# An antibody Fv against Treponema FliJ

The target is the flagellar FliJ protein from Treponema.

Target sequence: MKRFNFRLEKLLHLREFYERKAEIELAHAIAYLDSLKLALKNIASLYAQNSQKLNFDGSTVSIDELHSIQNCIIRLNKEKDELINKSVQAQIIIDEKRKIYIEAASKRKAISKLKEKKLEEWKKENIKAEDDFIDDLVTYKTAVTG

Starting Fv: VH: QVQLQESGPGLVKPSETLSLTCTVSGFSLSGSHVHWVRQAPGKGLEWLGVISSAGIPFYNTPFTSRLTISVDTSKNQFSLKLSSVTAADTAVYYCARSYMYYFDHWGQGTLVTVSS VL: EIVLTQSPDFQSVTPKEKVTITCRASQSVDGLLHWYQQKPDQSPKLLIKHASTLASGIPSRFSGSGSGTDFTLTINSLEAEDAATYYCQQSEDFPYTFGQGTKLEIK

Folding the sequences together gives this model.
Amino acid sequence: MKRFNFRLEKLLHLREFYERKAEIELAHAIAYLDSLKLALKNIASLYAQNSQKLNFDGSTVSIDELHSIQNCIIRLNKEKDELINKSVQAQIIIDEKRKIYIEAASKRKAISKLKEKKLEEWKKENIKAEDDFIDDLVTYKTAVTG
Amino acid sequence: QVQLQESGPGLVKPSETLSLTCTVSGFSLSGSHVHWVRQAPGKGLEWLGVISSAGIPFYNTPFTSRLTISVDTSKNQFSLKLSSVTAADTAVYYCARSYMYYFDHWGQGTLVTVSS
Amino acid sequence: EIVLTQSPDFQSVTPKEKVTITCRASQSVDGLLHWYQQKPDQSPKLLIKHASTLASGIPSRFSGSGSGTDFTLTINSLEAEDAATYYCQQSEDFPYTFGQGTKLEIK
């Protein structure tokens, strides 16, 4: 039986390598944006907690406590604005990395499809030869037993 | 080869703290996050929280007062602590890796039973 | 938080038939909707990522479609091994959420 041999196997492996490299770079960019989203969620939680202190504990509040809460809210707003700005920049980078990944995946897929096509052609050749042998065997068995 | 494995005690008494460890291997923490998900017997999947490799966690709302998730990147270990447990916390606990927004690998899960 | 509602909760089906499971999000998740299969006493297994991309090693009889708020998982010709519970999951915003699950049984 002949072994299947794909002439462009080395090129396929090279394109698989570039596709994986682009995927990893995209994954790193996505993870960075996720980290920014996590930080924004934490800021939102701290903002809500400090806002509740201003409303919930309205019976007696010292001036030092009010200044501390207000300063915390101001700091949280500044951090929020910085993280939103970083998130916009991170999304731009993700969009660039996604384009690179899609192109690399398309180039690899083209070769993979060619390999699949050649494998199907190879199988049809071997199946036809095997089917011809089986048909001869079935015809012999039918004549002997029939 | 990406692997995640949960470990910890299978039995915890009510009002005590559930403590689990997820040991990971075969991937870069800079490209992924590790999440905790649980499943009560016969019930659906419940997302508990996530932590980045930089140690920034986020917890699902029902758990914000009881849940602590931490990471030791030098040991590739993620920890979950859930305080003041009740029978409602009986579940199979999974750690899972998020990669490009989806969970591509899950641990085998560990059953934790909360019972006297 | 984003609520995912699956339909149906349960379905008993004959082998070789087409099965359709839907997942509706309470707000847009764009294409950040993923499908998992979970067999008894096993961890969930990724089937479909990013709404419509088949995960590695998953048979081509599985397919996903949709965007925004309405998503569909289709099993084109059901096999006995497909008896499992199926979950959708969104990753548009934290907290991540799962649908309640759809249990498929084989008649």
């Amino acid at each position: 039986m002949k072994r299947f041999n794909f002439r462009l196997e080395k090129l396929l492996h090279l394109r698989e390598f570039y596709e994986r490299k682009a995927e990893i770079e995209l994954a790193h960019a996505i993870a960075y944006l996720d980290s920014l989203k996590l930080a924004l969620k934490n800021i939102a939680s701290l903002y809500a907690q400090n806002s509740q202190k201003l409303n919930f504990d309205g019976s007696t509040v010292s001036i030092d406590e009010l200044h501390s809460i207000q300063n915390c809210i101001i700091r949280l707003n500044k951090e929020k604005d910085e993280l939103i700005n970083k998130s916009v920049q991170a999304q731009i980078i993700i969009d660039e990395k996604r384009k690179i990944y899609i192109e690399a995946a398309s180039k690899r897929k083209a070769i993979s499809k060619l390999k699949e096509k050649k494998l199907e052609e190879w199988k049809k050749e071997n199946i036809k030869a095997e089917d011809d042998f089986i048909d001869d065997l079935v015809t012999y068995k039918t004549a002997v037993t029939g | 080869q990406v692997q995640l494995q949960e470990s910890g005690p299978g039995l915890v008494k009510p009002s005590e703290t559930l403590s689990l460890t997820c040991t990971v291997s075969g991937f870069s923490l800079s490209g992924s996050h590790v999440h905790w998900v649980r499943q009560a017997p016969g019930k659906g999947l419940e997302w508990l929280g996530v932590i980045s490799s930089a140690g920034i966690p986020f917890y699902n709302t029902p758990f914000t007062s009881r849940l602590t998730i931490s990471v030791d990147t030098s040991k590739n270990q993620f920890s979950l602590k859930l305080s003041s447990v009740t029978a409602a916390d009986t579940a199979v606990y999974y750690c899972a890796r998020s990669y490009m927004y989806y969970f591509d690998h899950w641990g085998q899960g560990t059953l934790v039973t909360v019972s006297s | 938080e984003i609520v995912l509602t699956q339909s149906p909760d349960f379905q008993s089906v004959t082998p070789k038939e087409k099965v359709t499971i839907t997942c509706r999000a309470s707000q847009s998740v764009d294409g950040l909707l993923h499908w998992y299969q979970q067999k008894p006493d096993q961890s969930p297994k990724l089937l479909i990522k990013h709404a419509s991309t088949l995960a590695s090693g998953i048979p081509s009889r599985f397919s996903g479609s949709g965007s925004g708020t309405d998503f569909t998982l289709t099993i084109n010709s059901l096999e006995a091994e497909d008896a499992a519970t199926y979950y959708c999951q969104q990753s548009e915003d934290f907290p991540y959420t799962f649908g309640q699950g759809t249990k498929l049984e084989i008649k």

Nothing here is measured experimentally; structures and binding effects alike are computational predictions.

## The CDR3 loops

The first trial is H:Y99I in CDR-H3 (H: and L: mark the heavy and light chains, target residues carry no prefix, and each chain is numbered sequentially). H:Tyr99 rests against Glu23 and Ala27. Applied to the parent, meaning the best design so far, this replacement is predicted to strongly disfavor binding. The variant cannot be placed reliably on the target, so its contacts are unknown, but a short, branched isoleucine probably cannot cover the surface that the ring does.

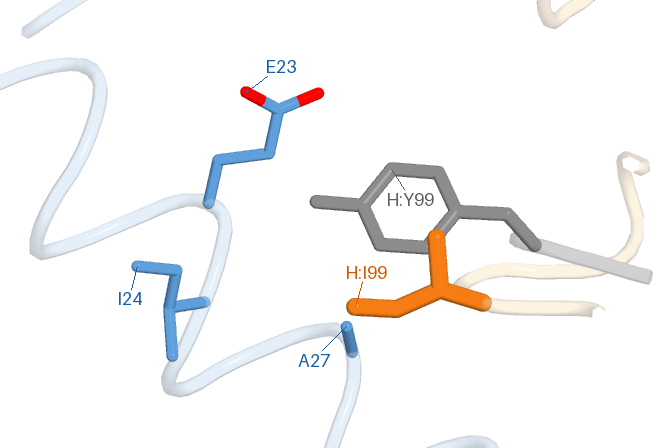
H:Y99I beside Glu23, Ile24 and Ala27, with the old side chain gray, the new one orange and target residues blue. These views use one predicted model apiece and draw its polar contacts as dashes; a bond that most other predictions lack is treated as absent in the text.

Two residues along, H:Y101V replaces a tyrosine that leans on Ile30. Following this replacement, predicted binding is reduced, and no dependable bound arrangement emerges. Valine is a reasonable chemical partner for isoleucine, so the trouble may be its shorter reach.

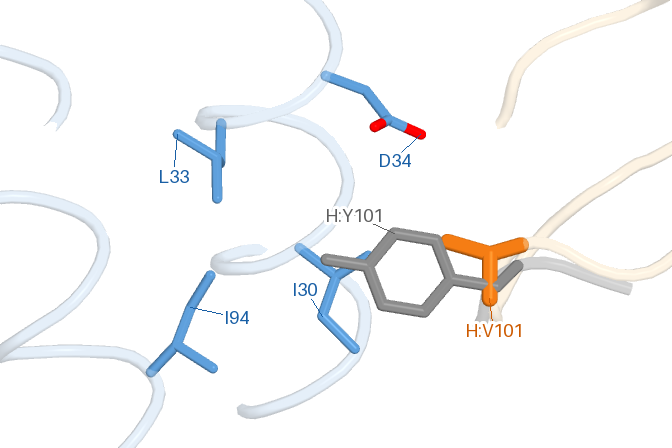
H:Y101V laid onto the parent's pose, with Ile30, Leu33, Asp34 and Ile94.

In CDR-L3, L:F94R replaces a phenylalanine that lies against Lys37, Leu38 and Lys41 and hydrogen-bonds to Lys41 through its backbone. When introduced into the parent, the arginine severely impairs modelled binding. Its position is uncertain, but a positive charge between two lysines is likely to be repelled, and Leu38 would lose a nonpolar partner.

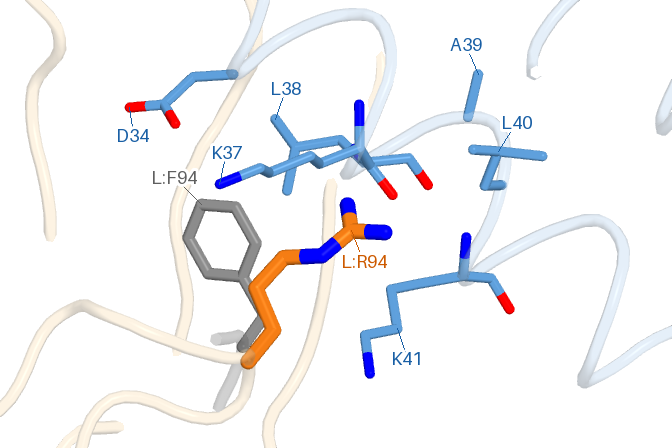
L:F94R laid onto the parent's pose, near Asp34, Lys37, Leu38 and Lys41.

Back in CDR-H3, H:M100Y changes a methionine nestled among Glu23, Leu26, Ala27 and Ile30. The computed verdict is strongly detrimental, with no trustworthy complex to inspect. Methionine can bend to follow the surface between helical turns, and a broad, rigid ring presumably cannot.

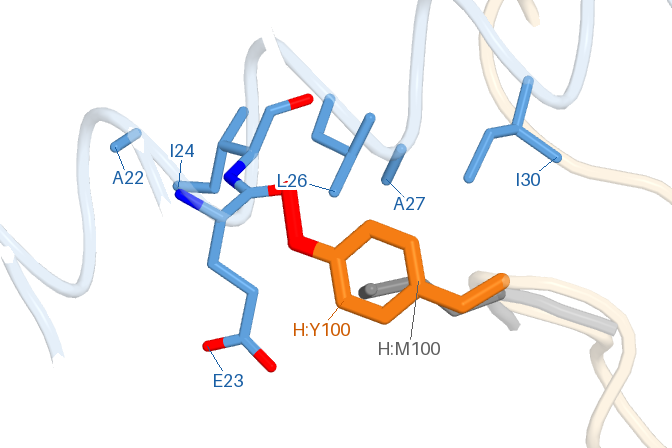
H:M100Y with Glu23, Leu26, Ala27 and Ile30.

## The heavy chain along the helix, from Glu23 to Leu38

H:V50Y enlarges a CDR-H2 residue that touches Leu38. Applied to the parent, it is expected to disfavor binding by a wide margin. The bound geometry is unresolved, though crowding is a plausible cause, since a space that suits valine may have no room for tyrosine.

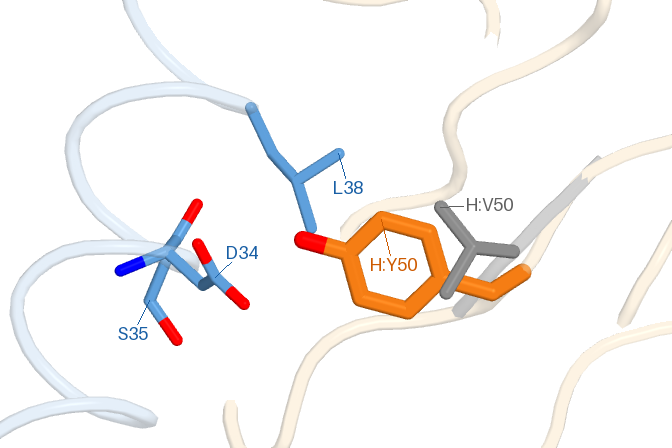
H:V50Y laid onto the parent's pose, with Asp34, Ser35 and Leu38.

H:Y99Q returns to the tyrosine lying over Glu23 and Ala27. Following this replacement, predicted binding is greatly reduced, and the Fv finds no convincing placement. Glutamine could in principle donate a hydrogen bond to Glu23, but that apparently does not make up for losing the ring.

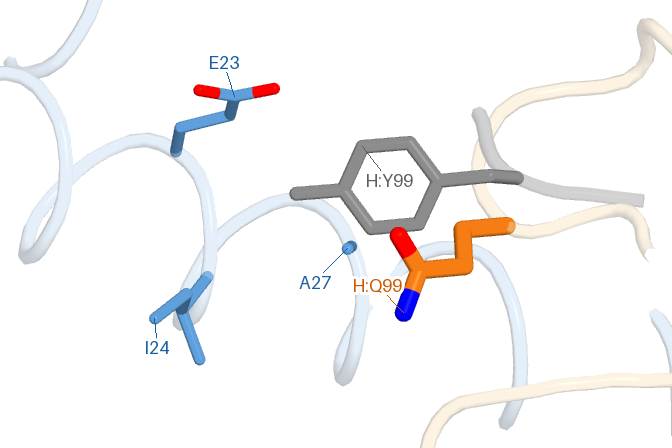
H:Y99Q laid onto the parent's pose, with Glu23, Ile24 and Ala27.

In CDR-H1, H:S30Q lengthens a serine that only grazes His28 and Ala31. When introduced, it has no appreciable effect on modelled binding. Glutamine brushes the same residues just as lightly, which suggests a largely exposed position at the rim. The serine stays.

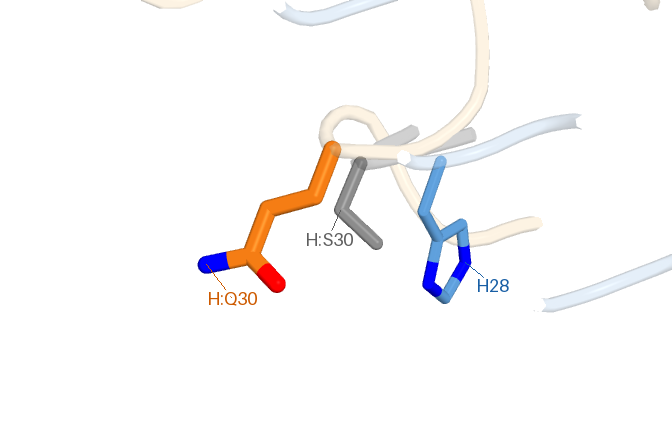
H:S30Q next to His28.

H:Y99K puts a positive charge in place of the ring that contacts Glu23 and Ala27. The predicted verdict is strongly detrimental. A salt bridge to Glu23 is conceivable, but there is no reliable structure to support one. With aliphatic, polar and charged replacements all faring badly, the flat aromatic surface is probably what matters here. The parent is still the starting design.

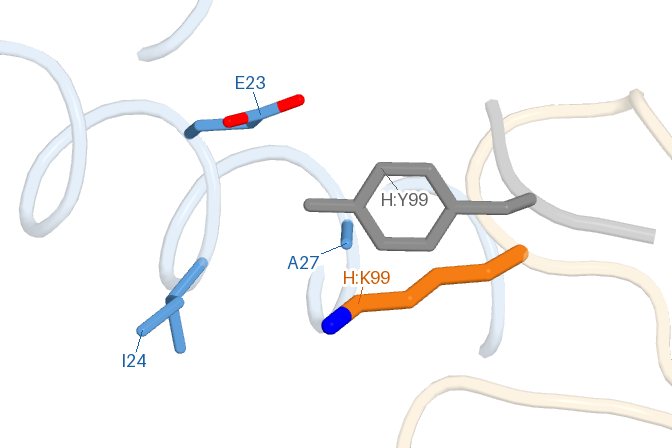
H:Y99K with Glu23, Ile24 and Ala27.

## The edges of the site in CDR-H2 and CDR-H1

H:P57Q replaces a CDR-H2 proline that has no consistent contact with the target. Applied to the parent, it is predicted to favor binding, and it is carried forward. H:Gln57 hydrogen-bonds to Asn42 through its backbone. Proline restricts the main chain and lacks an amide hydrogen, so the gain may owe more to removing proline than to adding glutamine.

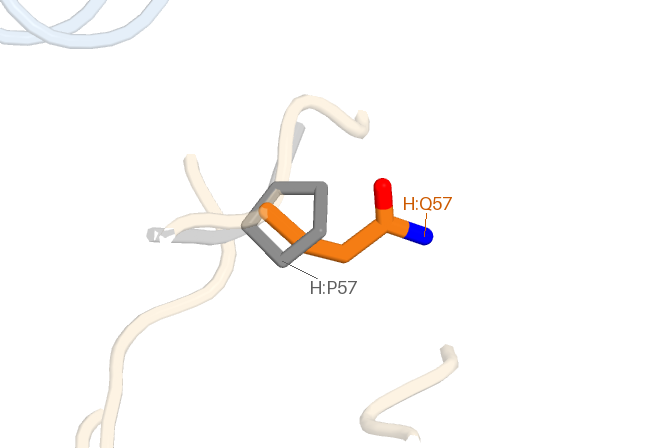
H:P57Q, with no target residue near enough to be drawn.

H:G31Y adds a large side chain in CDR-H1, where glycine makes only glancing contact with His28 and Ala31. Following this replacement, computed binding is enhanced, and H:G31Y/H:P57Q becomes the parent. The ring lies against Ile24, Ala27 and His28, probably burying helix surface that glycine leaves open. Nearby, H:Tyr99 gains a hydrogen bond to Glu23 and contact with Ile24, while farther off L:Phe94 recovers its starting contact with Lys37, so the whole Fv may sit a little more snugly.

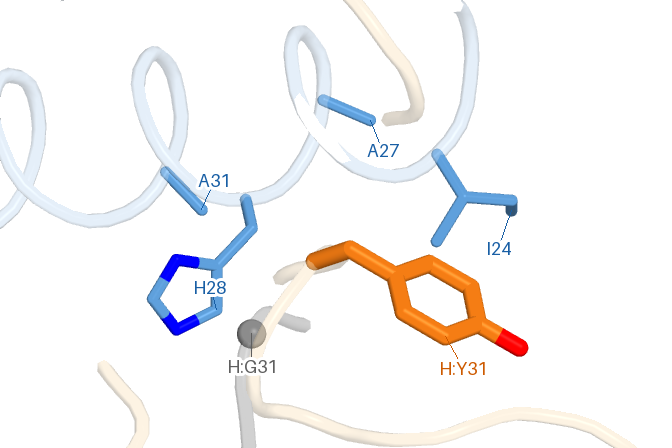
H:G31Y with Ile24, Ala27, His28 and Ala31.

H:Q57T exchanges the glutamine whose backbone bonds to Asn42. When introduced into this parent, it leaves predicted binding essentially unchanged, and glutamine is kept. Threonine only skims Asn42, without the hydrogen bond. That bond therefore seems dispensable, and relief from proline is the explanation that best fits both replacements.

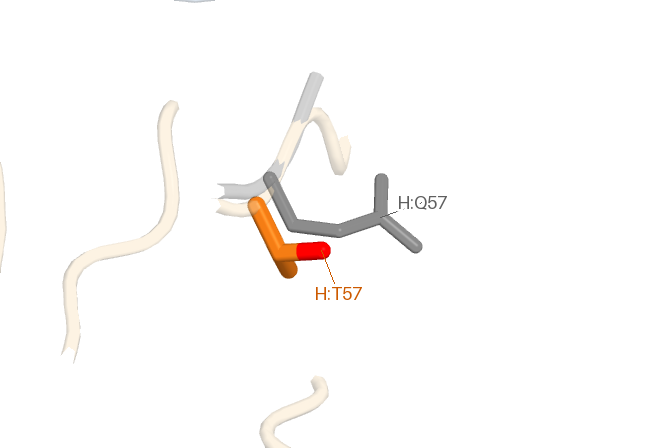
H:Q57T, with no target residue close enough to appear.

## CDR-L3 and CDR-H2 around Leu38

L:F94Y adds a hydroxyl to the phenylalanine, which in this parent touches Asp34, Lys37 and Leu38 and keeps its backbone bond to Lys41. The computed verdict is beneficial, and the replacement joins the parent. L:Tyr94 hydrogen-bonds to Asp34, lies against Asp34, Leu38 and Lys41, and preserves the backbone bond. H:His33 also picks up a hydrogen bond and close contact with Asp34. Unlike arginine, tyrosine keeps the ring and brings no charge near the lysines, and the likely gain is that both chains now engage the same carboxylate.

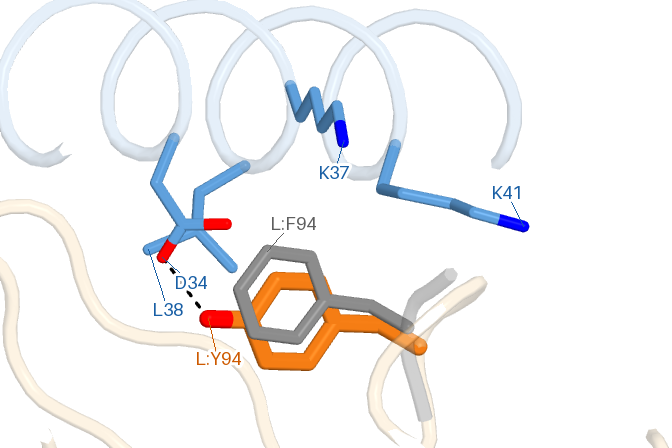
L:F94Y with Asp34, Lys37, Leu38 and Lys41.

H:F58L trims a CDR-H2 phenylalanine that sits against Leu38 and Lys41. Following this replacement, modelled binding is about the same, and the parent stands. Leucine reaches both residues too, suggesting that this position is served by nonpolar bulk whether or not it is aromatic.

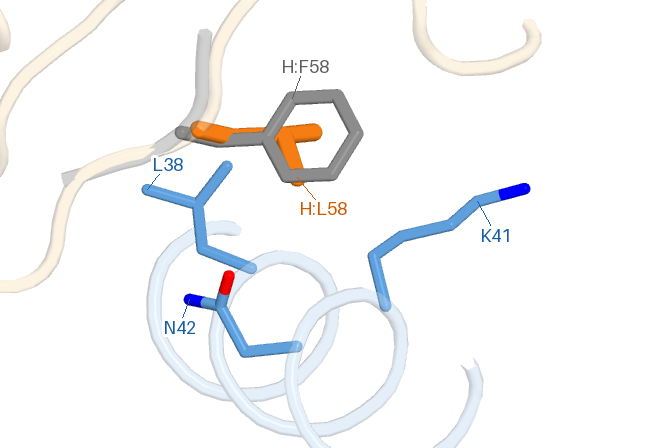
H:F58L with Leu38, Lys41 and Asn42.

## CDR-H1 and CDR-H2, from His28 to Ser45

H:S30R revisits the serine at the fringe of His28 and Ala31. When introduced, it has no clear effect on predicted binding and is not retained. Arginine makes fuller contact with His28, while H:Phe58 loses its contact with Leu38. The two changes may cancel, although the equally neutral glutamine suggests that this position simply contributes little.

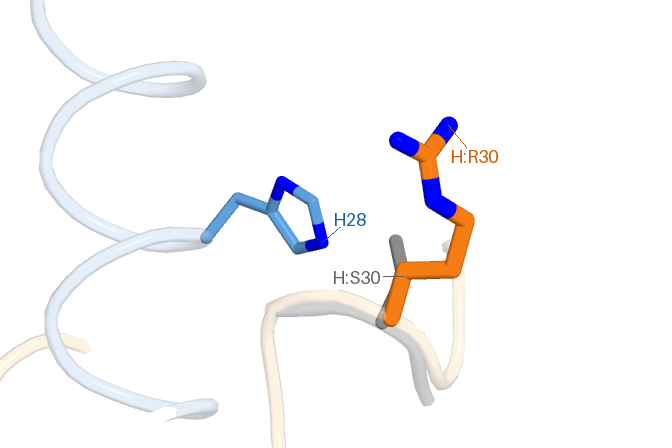
H:S30R next to His28.

H:F58W enlarges the ring that meets Leu38 and Lys41. The computed verdict is inconsequential, so phenylalanine remains. Tryptophan keeps Lys41 and extends to Asn42 and Ser45 but gives up Leu38, apparently trading one patch for another of similar worth.

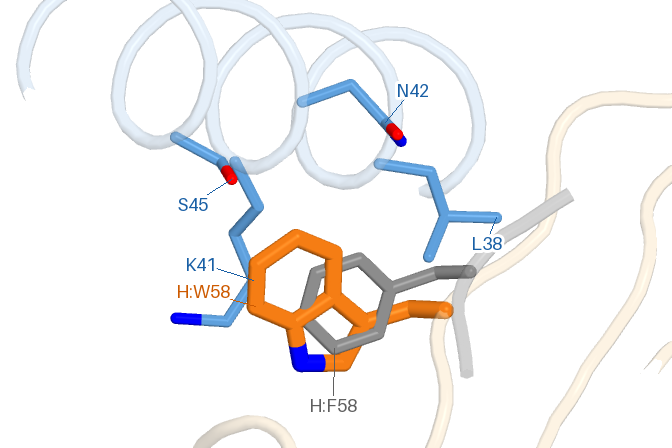
H:F58W with Leu38, Lys41, Asn42 and Ser45.

H:H33K replaces a CDR-H1 histidine that sits against Ala31 and Asp34, hydrogen-bonding to the Ala31 backbone and to Asp34. Applied to the parent, it is predicted to strongly disfavor binding, and no credible bound position is found. Although its charge complements Asp34, a flexible lysine probably cannot reproduce a compact ring that holds two polar nitrogens in fixed directions.

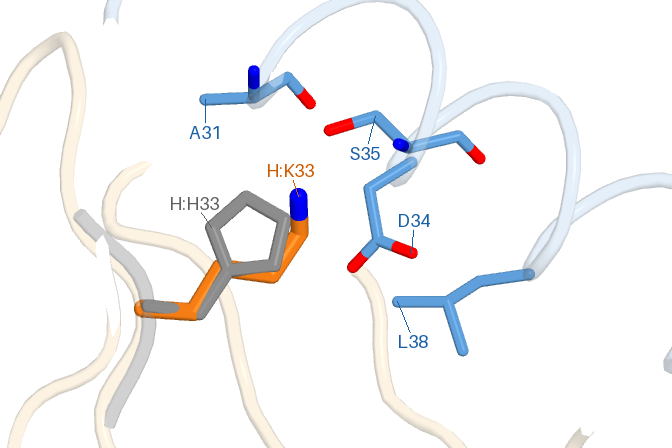
H:H33K laid onto the parent's pose, with Ala31, Asp34, Ser35 and Leu38.

In CDR-H2, H:A54L extends an alanine that scarcely reaches Ser35. Following this replacement, expected binding is practically unaltered, and alanine is kept. Leucine does settle against Tyr32 and Ser35, and the contacts do not explain why this brings no gain.

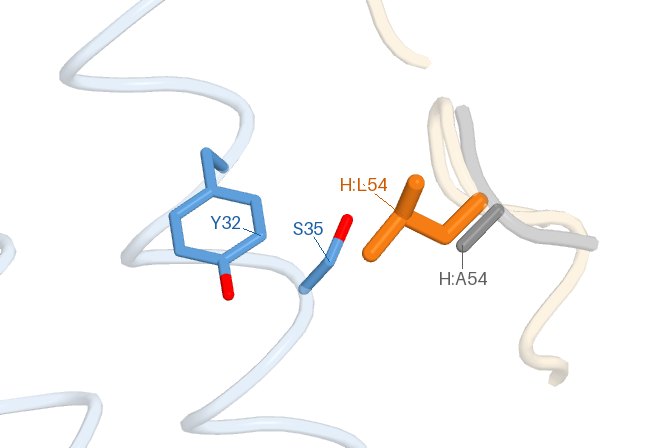
H:A54L with Tyr32 and Ser35.

## The whole interface

The best design overall is H:G31Y/H:P57Q/L:F94Y. Its predicted binding is far better than that of the starting Fv, though confidence in the modelled interface is only moderate.

Final Fv: VH: QVQLQESGPGLVKPSETLSLTCTVSGFSLSYSHVHWVRQAPGKGLEWLGVISSAGIQFYNTPFTSRLTISVDTSKNQFSLKLSSVTAADTAVYYCARSYMYYFDHWGQGTLVTVSS VL: EIVLTQSPDFQSVTPKEKVTITCRASQSVDGLLHWYQQKPDQSPKLLIKHASTLASGIPSRFSGSGSGTDFTLTINSLEAEDAATYYCQQSEDYPYTFGQGTKLEIK

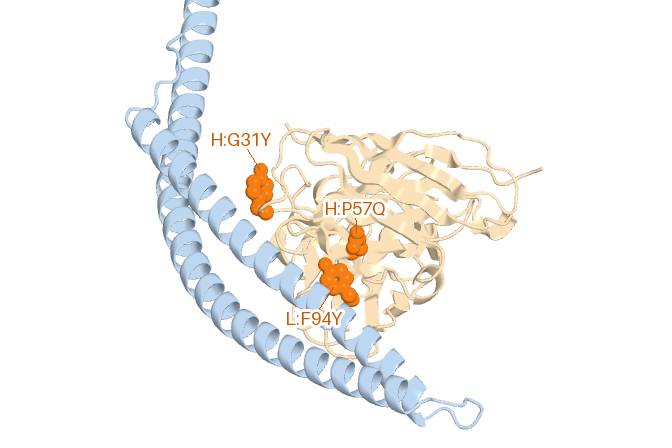
The final complex, with the target pale blue, the binder pale orange and the side chains of H:G31Y/H:P57Q/L:F94Y as orange spheres.

The predictions favor a binder that covers the helical face from Glu23 to Asn42 with well-fitted, often aromatic side chains. From Glu23 to Ile30, they favor tyrosine rings at H:31, H:99 and H:101 and a flexible methionine at H:100. In the middle, they favor directional hydrogen bonds from rings, with H:His33 holding the Ala31 backbone and sharing Asp34 with L:Tyr94.

Farther along, Leu38 is surrounded by the small H:Val50 together with H:Ile56, H:Phe58 and L:Tyr94, and H:58 accepts leucine or tryptophan about equally well. At H:57, glutamine or threonine is preferred to proline. H:Ser52 touches Ser35 and L:Asp93 forms a salt bridge with Lys41, but like H:Ile56 they are never varied, so their importance is untested.

The predictions argue against removing the CDR-H3 rings, forcing tyrosine into H:50 or H:100, or putting a long, positive side chain at H:33, H:99 or L:94, even with an acidic target residue nearby. Larger side chains at the peripheral H:30 and H:54 are tolerated but bring no predicted gain.